A nanobody against a bacterial CdiI immunity protein

The surface covered by the binder was a mostly helical patch of a bacterial CdiI immunity protein domain-containing protein, where hydrophobic side chains lay among charged ones and a loop presented a tryptophan. The binder was a 122-residue nanobody. Every structure and binding effect described here was inferred by computation, not observed.

Target sequence, possibly one domain of the protein: MSKDTILSKIDSVLLYFHNNSEPMAKTIYDKYFKLKSCIENDNLKYNLINGSVRAYLDAFNDWDNPILGTMGELEKNVALMIESNS

Starting nanobody: QVQLVESGGGSVQAGGSLRLSCAASGSLDDMLIVGWYRQAPGKQRELVAAIATDGLTNYADFVKGRFTISRDNAKNTVYLQMNSLKPEDTAVYYCKALAVRVFSSSGSYEYWGQGTQVTVSS

Predicted complex (target, then binder):
């Protein structure tokens, strides 16, 4: 997956959670926001979004939400980016 | 490709029980969520129950403890045990998996079975 595609998918997650006042939604937003900055600056060292799908499932009931697939794909691809950098 | 095959549907009297099975061709460990949905004629498809990779479950309110979702990794199968069945449970029941692959560009993560009919007579 290209860097541009990863950044575009991160933007979709940020848009979904923008202005959501739920504490877990804000936590997810903040992690994805920081991830975007790290990728843009070539400073990605840790998978900041690891466990974000599980955090969503623990906090919310709409398990058919399309954003969950995007989040899960990003978790795996970010983990691979970090592994390939080591 | 993930393939899902449902079985265990059929006809029962009200108060009866059925167990639905969803056999997956891919590992359940690669599936974020596996769930059962149902659709009655003229109605929208609705979530019945779902189970995450680590066993966390979510049940629709109408289930009210009558159904239990479970997974068996050795058989690569997810089950829906349906007890105390009512005529309003009559529907086609579908298995759905949310499976995530590395390098997916399509944004399509959902896989559906063909459905199995459940009919509950009063």
């Amino acid at each position: 997956m290209s860097k541009d595609t990863i950044l575009s998918k991160i933007d979709s997650v940020l848009l979904y959670f923008h202005n959501n006042s739920e504490p877990m939604a804000k936590t997810i937003y903040d992690k994805y926001f920081k991830l975007k900055s790290c990728i843009e600056n070539d400073n990605l060292k840790y998978n900041l979004i690891n466990g974000s799908v599980r955090a969503y499932l623990d906090a919310f009931n709409d398990w058919d939400n399309p954003i969950l697939g995007t989040m899960g794909e990003l978790e795996k691809n970010v983990a691979l980016m970090i592994e390939s950098n080591s | 490709q993930v393939q899902l095959v449902e079985s265990g549907g059929g006809s029962v009297q009200a108060g009866g029980s059925l167990r639905l099975s969803c056999a997956a061709s891919g590992s359940l460990d690669d599936m974020l969520i596996v769930g059962w949905y149902r659709q009655a004629p003229g109605k929208q498809r609705e979530l019945v129950a779902a189970i995450a990779t680590d066993g966390l479950t979510n049940y629709a309110d109408f289930v009210k403890g009558r159904f239990t979702i479970s997974r068996d990794n050795a058989k690569n199968t997810v089950y829906l045990q349906m007890n105390s069945l009512k005529p309003e449970d009559t529907a086609v029941y579908y298995c759905k998996a949310l499976a995530v692959r590395v390098f997916s560009s399509s944004g399509s993560y959902e896989y559906w079975g063909q459905g199995t009919q459940v009919t509950v007579s009063s």

Numbering runs sequentially along each chain rather than by an antibody scheme. In the starting model, CDR1 residues L32 and I33 lay against target V53, L57 and W63. In CDR2, A50, A52, L56 and N58 gathered around target W63, while D54 formed a salt bridge with target R54. CDR3 residues L98, V100, V102 and Y109 covered the target helix running from L68 to L80. Each step mutated the nanobody, beginning from the best design so far.

Step 1. With L32E and L56F present, the binder's predicted hold on the target loosened greatly. L32 had rested on target V53, and L56 on target R54, L57 and W63. The variant could not be placed reliably, so its contacts were unknown. A charge beside a hydrophobic valine is plausibly costly, but the two mutations could not be judged separately.

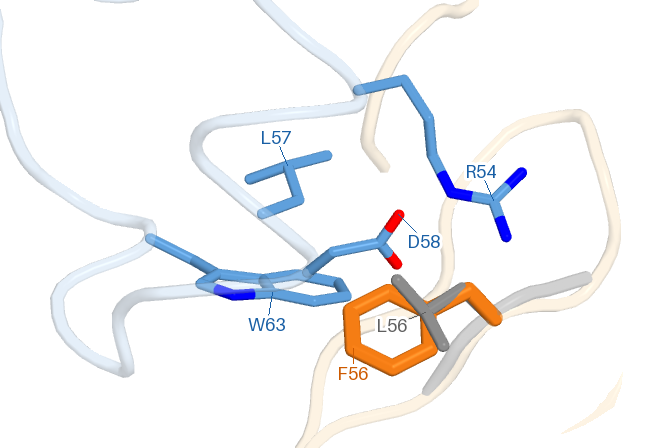
L56F near target R54, L57, D58 and W63, with the variant laid onto the earlier design's pose, the old side chain gray, the new one orange and target residues blue. Here and below, any dashes link polar atoms that lie close in one sampled model; a bond that most other predictions lack is treated as absent in the text.

Step 2. The binder bearing D54Q, F103H and Y109Q was predicted to underperform the best design so far. Q54 still touched target R54 but, being neutral, lost the salt bridge. Y109 had hydrogen-bonded to target K9 and E73 while lying against G69, T70 and E73; Q109 kept none of this. H103 lost a faint contact with target M1. Either of the larger losses could have mattered.

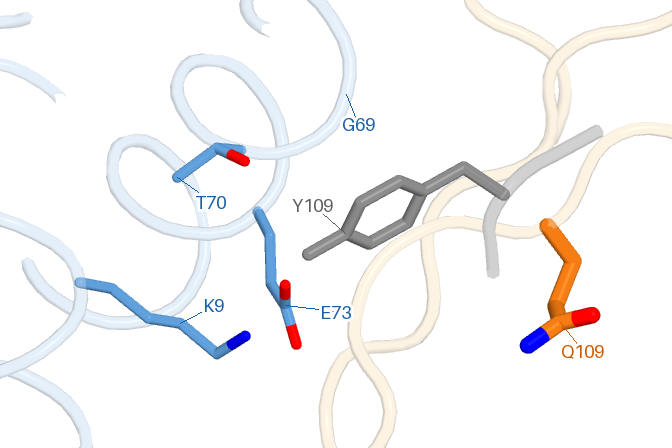
Y109Q with target K9, G69, T70 and E73.

Step 3. The set T57E and Y109T stood below the best design so far in predicted binding. Binder position 57 only grazed target W63, before and after. T109 made no lasting contact, and new contacts between binder F103 and target N77 did not compensate. Threonine has a hydroxyl, but probably lacked the reach that tyrosine's ring provides.

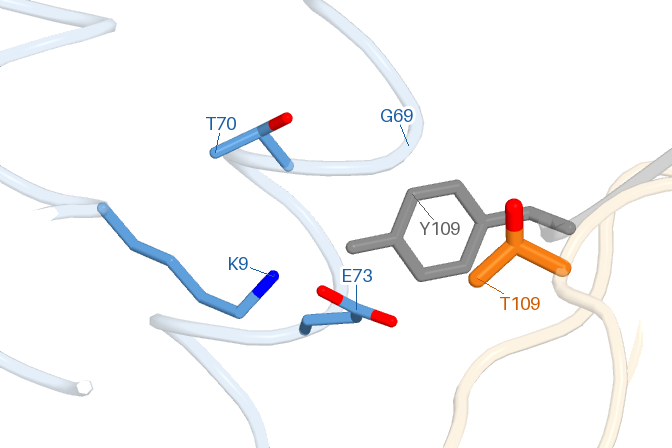
Y109T with target K9, G69, T70 and E73.

Step 4. For L32G, I51V and S104V, the model expected binding to fall sharply. Glycine removed the side chain that had covered target V53, while positions 51 and 104 remained marginal. Binder Y37 and K96 gained polar contacts with target D64, but L98 left target L68 and G69, and N58 lost a hydrogen bond. The interface appeared to have shifted.

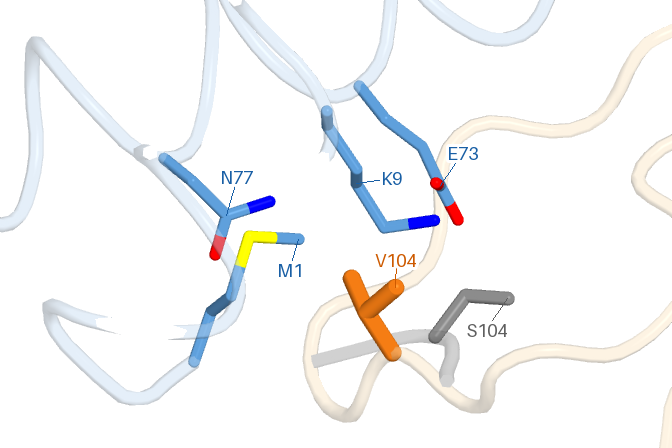
S104V with target M1, K9, E73 and N77.

Step 5. Given L56F and V100S, the predicted grip became much weaker. F56 kept target R54 and W63 and exchanged L57 for D58. V100 had sat against target G72 and E73, which the small, polar serine merely brushed, and binder V102 lost target L80. Looser CDR3 packing was one possible cause.

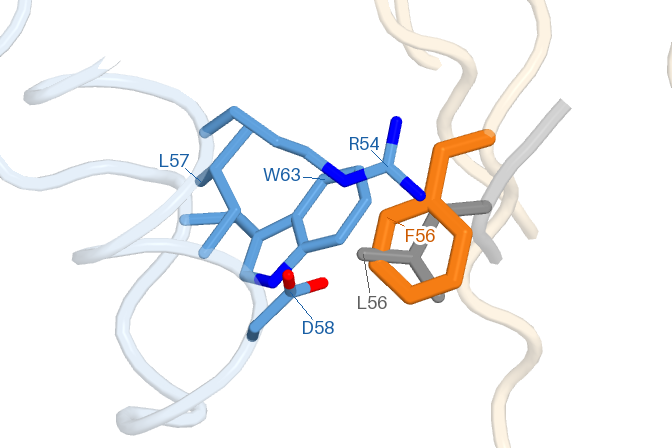
L56F with target R54, L57, D58 and W63.

Step 6. The variant carrying L98M and Y109N did worse in the prediction than the best design so far. Methionine preserved leucine's contacts with target L68 and G69. Asparagine only skimmed target E73 and lost both of tyrosine's hydrogen bonds. As in steps 2 and 3, a shorter polar residue seemed unable to do the work of Y109.

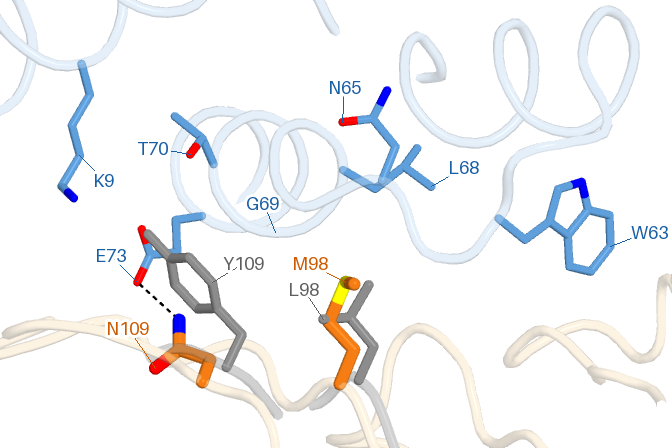
Y109N and L98M with target K9, W63, N65, L68, G69, T70 and E73.

Step 7. The pair L56P and V100L ranked far below the best design so far in modelled binding. The old side chains had met target R54, L57 and W63 at position 56, and G72 and E73 at position 100. No dependable pose emerged to explain the result, although proline restricts a loop's backbone and leucine needs more room than valine.

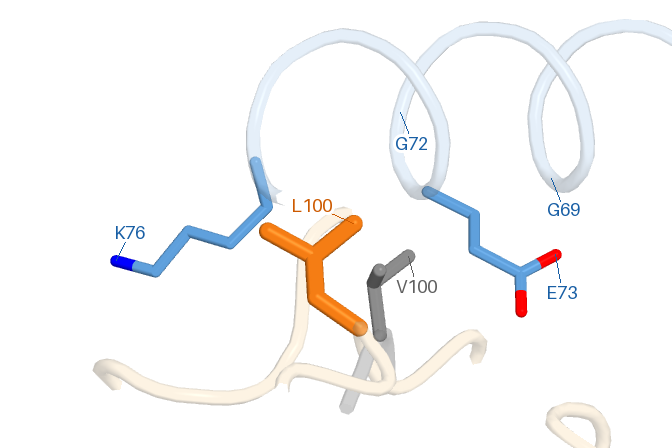
V100L with target G69, G72, E73 and K76.

Step 8. For T57I, N58G and S108N, binding was expected to rise, and all three were carried forward. Positions 57 and 108 had little or no target contact before or after. N58 had leaned on target W63 and hydrogen-bonded to the backbone of target N61, and glycine gave up both. However, framework L47 now met target W63, Y37 hydrogen-bonded to target D64, and K96 formed a salt bridge with it. Removing a side chain may have let the framework approach, though no mutation was tested alone.

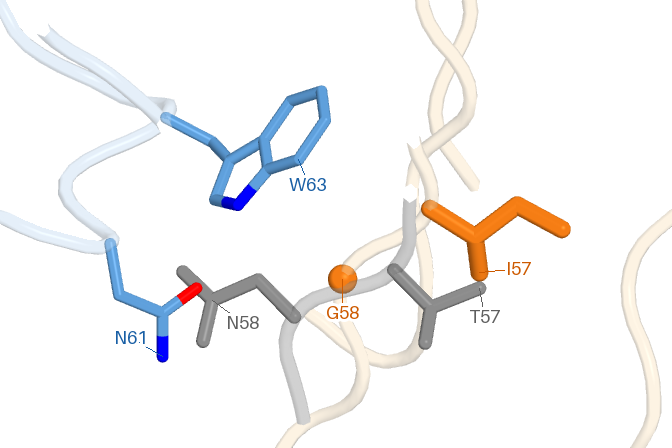
N58G and T57I with target N61 and W63.

Step 9. Once L56F and A99V were present, the predicted hold tightened, and both were kept. F56 retained target R54, L57 and W63 and added D58, as might suit a broad aromatic ring. Position 99 made no steady contact with either side chain. Binder D30 reached target K76, while L98 and V100 lost some packing. L56F had also appeared in steps 1 and 5, so those setbacks may have reflected its companions or the earlier background.

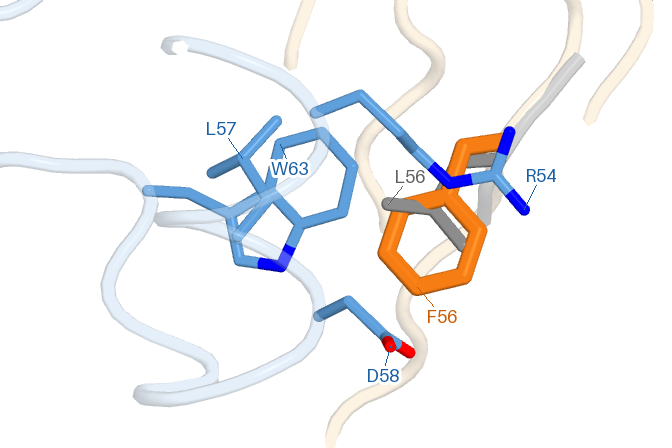
L56F with target R54, L57, D58 and W63.

Step 10. The binder bearing L32M and V102F was predicted to fall far short of the best design so far. M32 kept target V53 and G72 and added L68. F102 kept target L80 but traded K76 for N77, and binder D30 and V100 also lost packing on that lysine. The larger side chains may have displaced the loops from target K76.

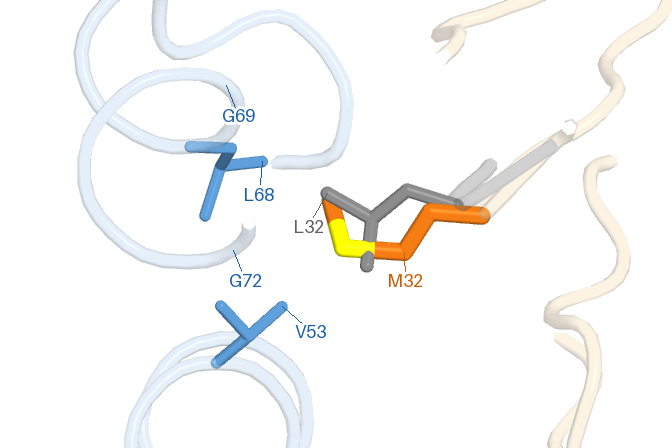
L32M with target V53, L68, G69 and G72.

Step 11. The set D54G and F56D stood far behind the best design so far in predicted binding. G54 replaced the salt bridge to target R54 with a backbone hydrogen bond. D56 still touched target R54 and W63, but lost L57 and brought a negative charge close to target D58. Lost attraction and new repulsion probably both contributed.

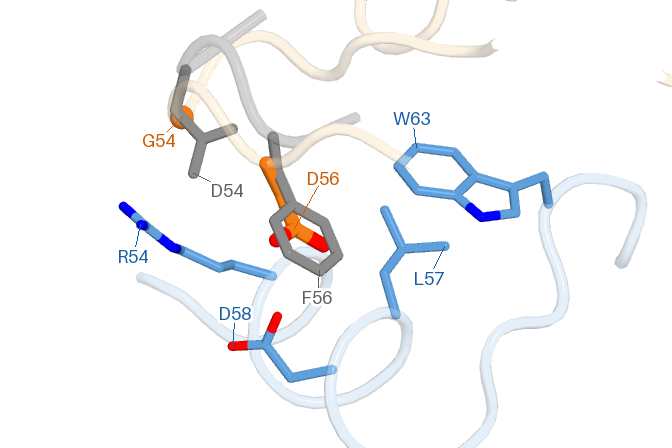
F56D and D54G with target R54, L57, D58 and W63.

Step 12. For L32V, V102F and Y109L, the model expected a steep drop in binding. V32 kept leucine's partners, target V53 and G72. F102 held target L80 but again lost K76. L109 retained none of tyrosine's contacts, which suggested that hydrophobic character alone was insufficient there.

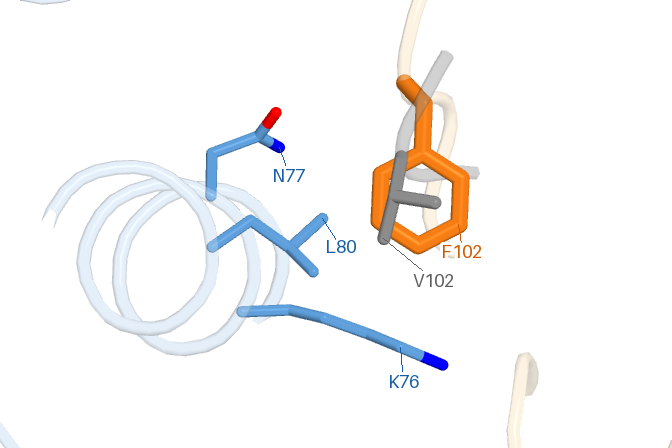
V102F with target K76, N77 and L80.

Step 13. With L32I and K96H in place, the modelled hold slackened greatly. Isoleucine, which branches closer to the backbone than leucine, only grazed target V53 and G72. H96 touched target D64 without lysine's salt bridge, consistent with histidine being mostly neutral. Binder D30 also lost its salt bridge with target K76, so both shape and charge may have counted.

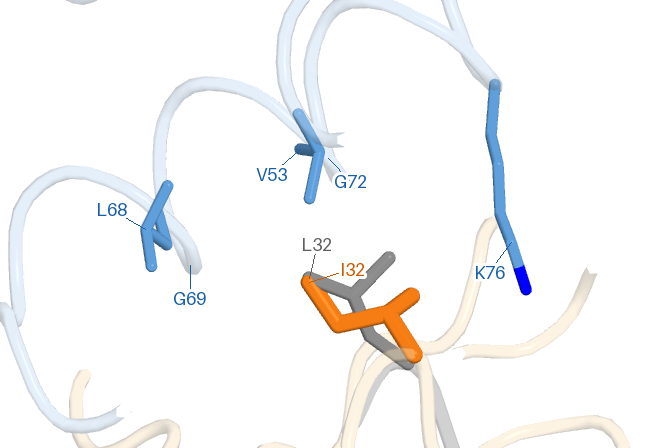
L32I with target V53, L68, G69, G72 and K76.

Step 14. The variant carrying F56N, V102I and Y109W was predicted to perform far worse than the best design so far. N56 hydrogen-bonded to target D58 and kept W63, but left R54 and L57. I102 kept target L80 and lost K76. W109 lay against target G69 and E73 without tyrosine's hydrogen bonds, so a ring reproduced only part of that residue's role.

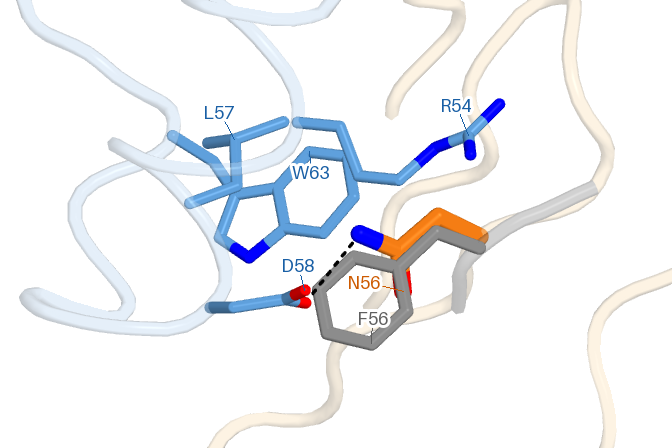
F56N with target R54, L57, D58 and W63.

Step 15. The set D30T, L32F and F56Y ranked well below the best design so far in computed binding. T30 lost the salt bridge with target K76 and scarcely touched it. F32 kept target V53 and G72, and Y56 kept all of phenylalanine's partners while adding a hydrogen bond to target D58. Binder I33 lost target L57. These contacts did not readily explain so large a decline.

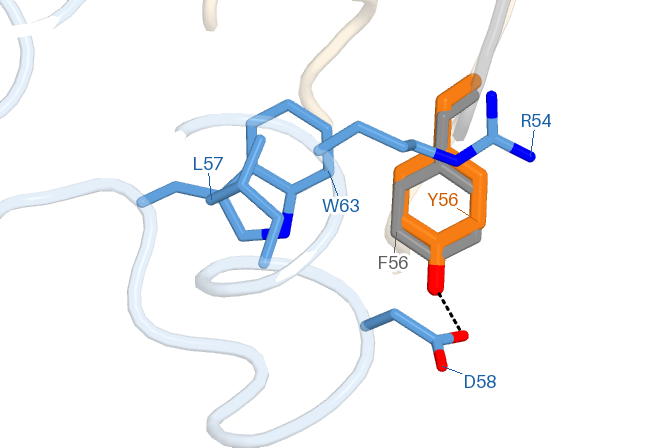
F56Y with target R54, L57, D58 and W63.

Step 16. For I51V and V100M, binding was expected to fall steeply. Position 51 remained at the edge of target W63. V100 had by now been resting on target E73 and K76, whereas methionine met G72 and E73. Binder D30, V102 and Y109 each lost packing on the same target helix, perhaps because a longer side chain disturbed its neighbors.

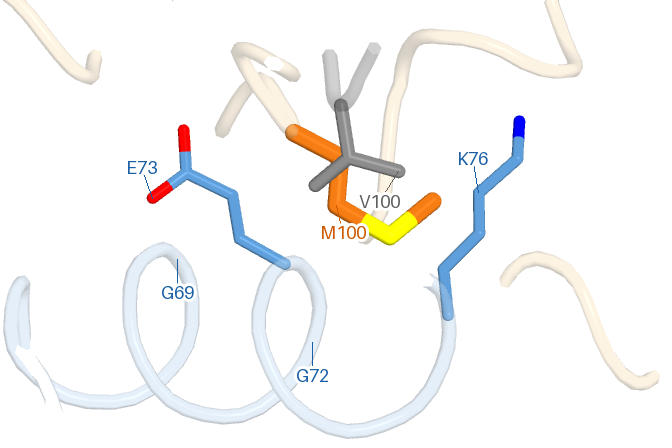
V100M with target G69, G72, E73 and K76.

Step 17. Given F56G, L98V and V100I, the predicted grip weakened greatly, and the complex could not be modelled with confidence. Glycine removed the ring that had covered target R54, L57, D58 and W63. L98 had only brushed target L68 and G69, while V100 had met E73 and K76. Without a trustworthy pose, the cause remained open.

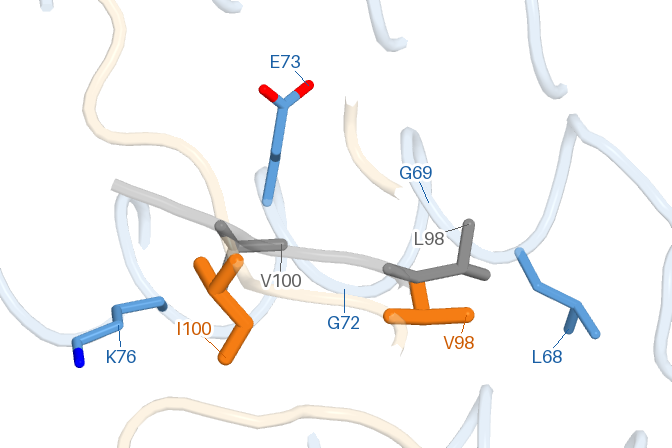
V100I and L98V with target L68, G69, G72, E73 and K76.

Step 18. The binder bearing A50S and D54Y was predicted to trail the best design so far by a wide margin. Y54 lay against target V53, R54 and L57 and hydrogen-bonded to the R54 backbone, but the salt bridge was gone. S50 hardly touched target W63, which alanine had packed against, and binder I33 and A52 lost it too. The new contacts apparently did not repay those losses.

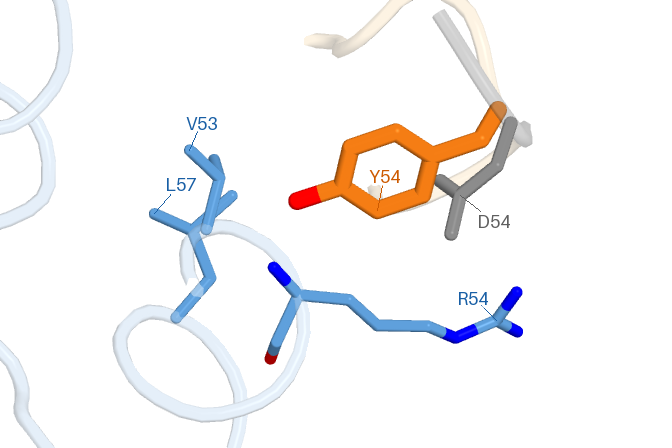
D54Y with target V53, R54 and L57.

Step 19. The pair A52L and T53N stood above the best design so far in predicted binding, and both were kept. A52 had reached only target W63, whereas leucine also met R54 and L57. Position 53 made no steady contact either way. Binder V100 gained target G69 and G72, although D30 lost its salt bridge, L32 left target G72 and I33 left target L57. Fuller hydrophobic packing was a plausible explanation, but the two mutations were not separated.

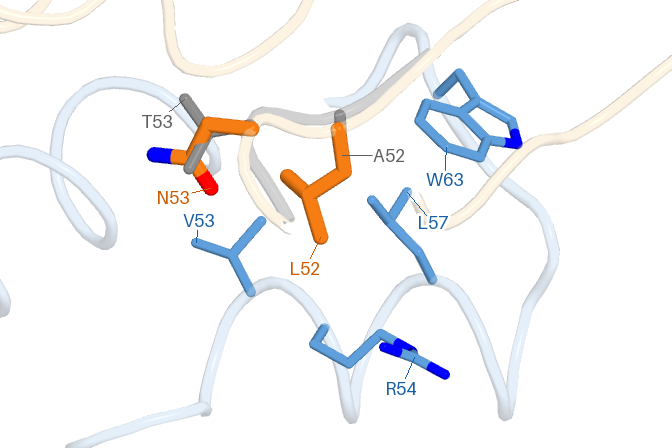
A52L and T53N with target V53, R54, L57 and W63.

That variant was the best overall, combining A52L, T53N, L56F, T57I, N58G, A99V and S108N. It was predicted to bind far better than the start, with a confidently modelled interface.

Final nanobody: QVQLVESGGGSVQAGGSLRLSCAASGSLDDMLIVGWYRQAPGKQRELVAAILNDGFIGYADFVKGRFTISRDNAKNTVYLQMNSLKPEDTAVYYCKALVVRVFSSSGNYEYWGQGTQVTVSS

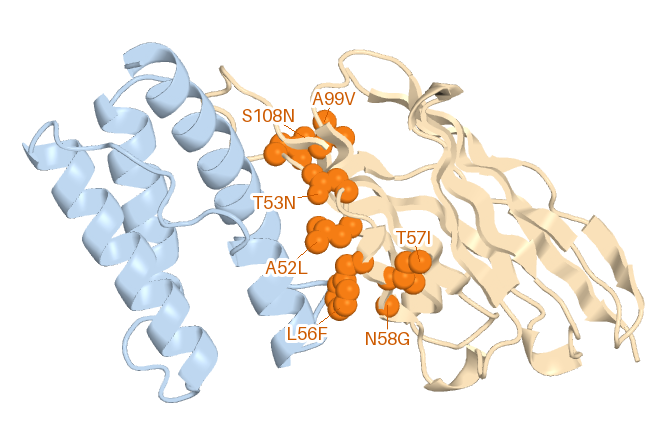
The whole final complex, with the target pale blue, the binder pale orange and side chains that differ from the start as orange spheres.

The predictions favored a hydrophobic cluster around target W63, built from binder I33, L47, A50, L52 and F56, with glycine at 58. L52 and F56 also covered target R54 and L57. Beside this cluster, they favored complementary charges, with binder D54 facing target R54, and binder K96, assisted by Y37, facing target D64.

Elsewhere they favored leucine at binder position 32 against target V53, compact valines at 100 and 102 along the helix from target G69 to L80, and tyrosine at 109, whose ring and hydroxyl combined packing with hydrogen bonds to target K9 and E73. Every variant altering one of these four fared worse, though always with other mutations present. The predictions argued against resizing those side chains, removing the charges at binder positions 54 and 96, placing an acid near target D58, or trading packing on target W63 for new contacts nearby.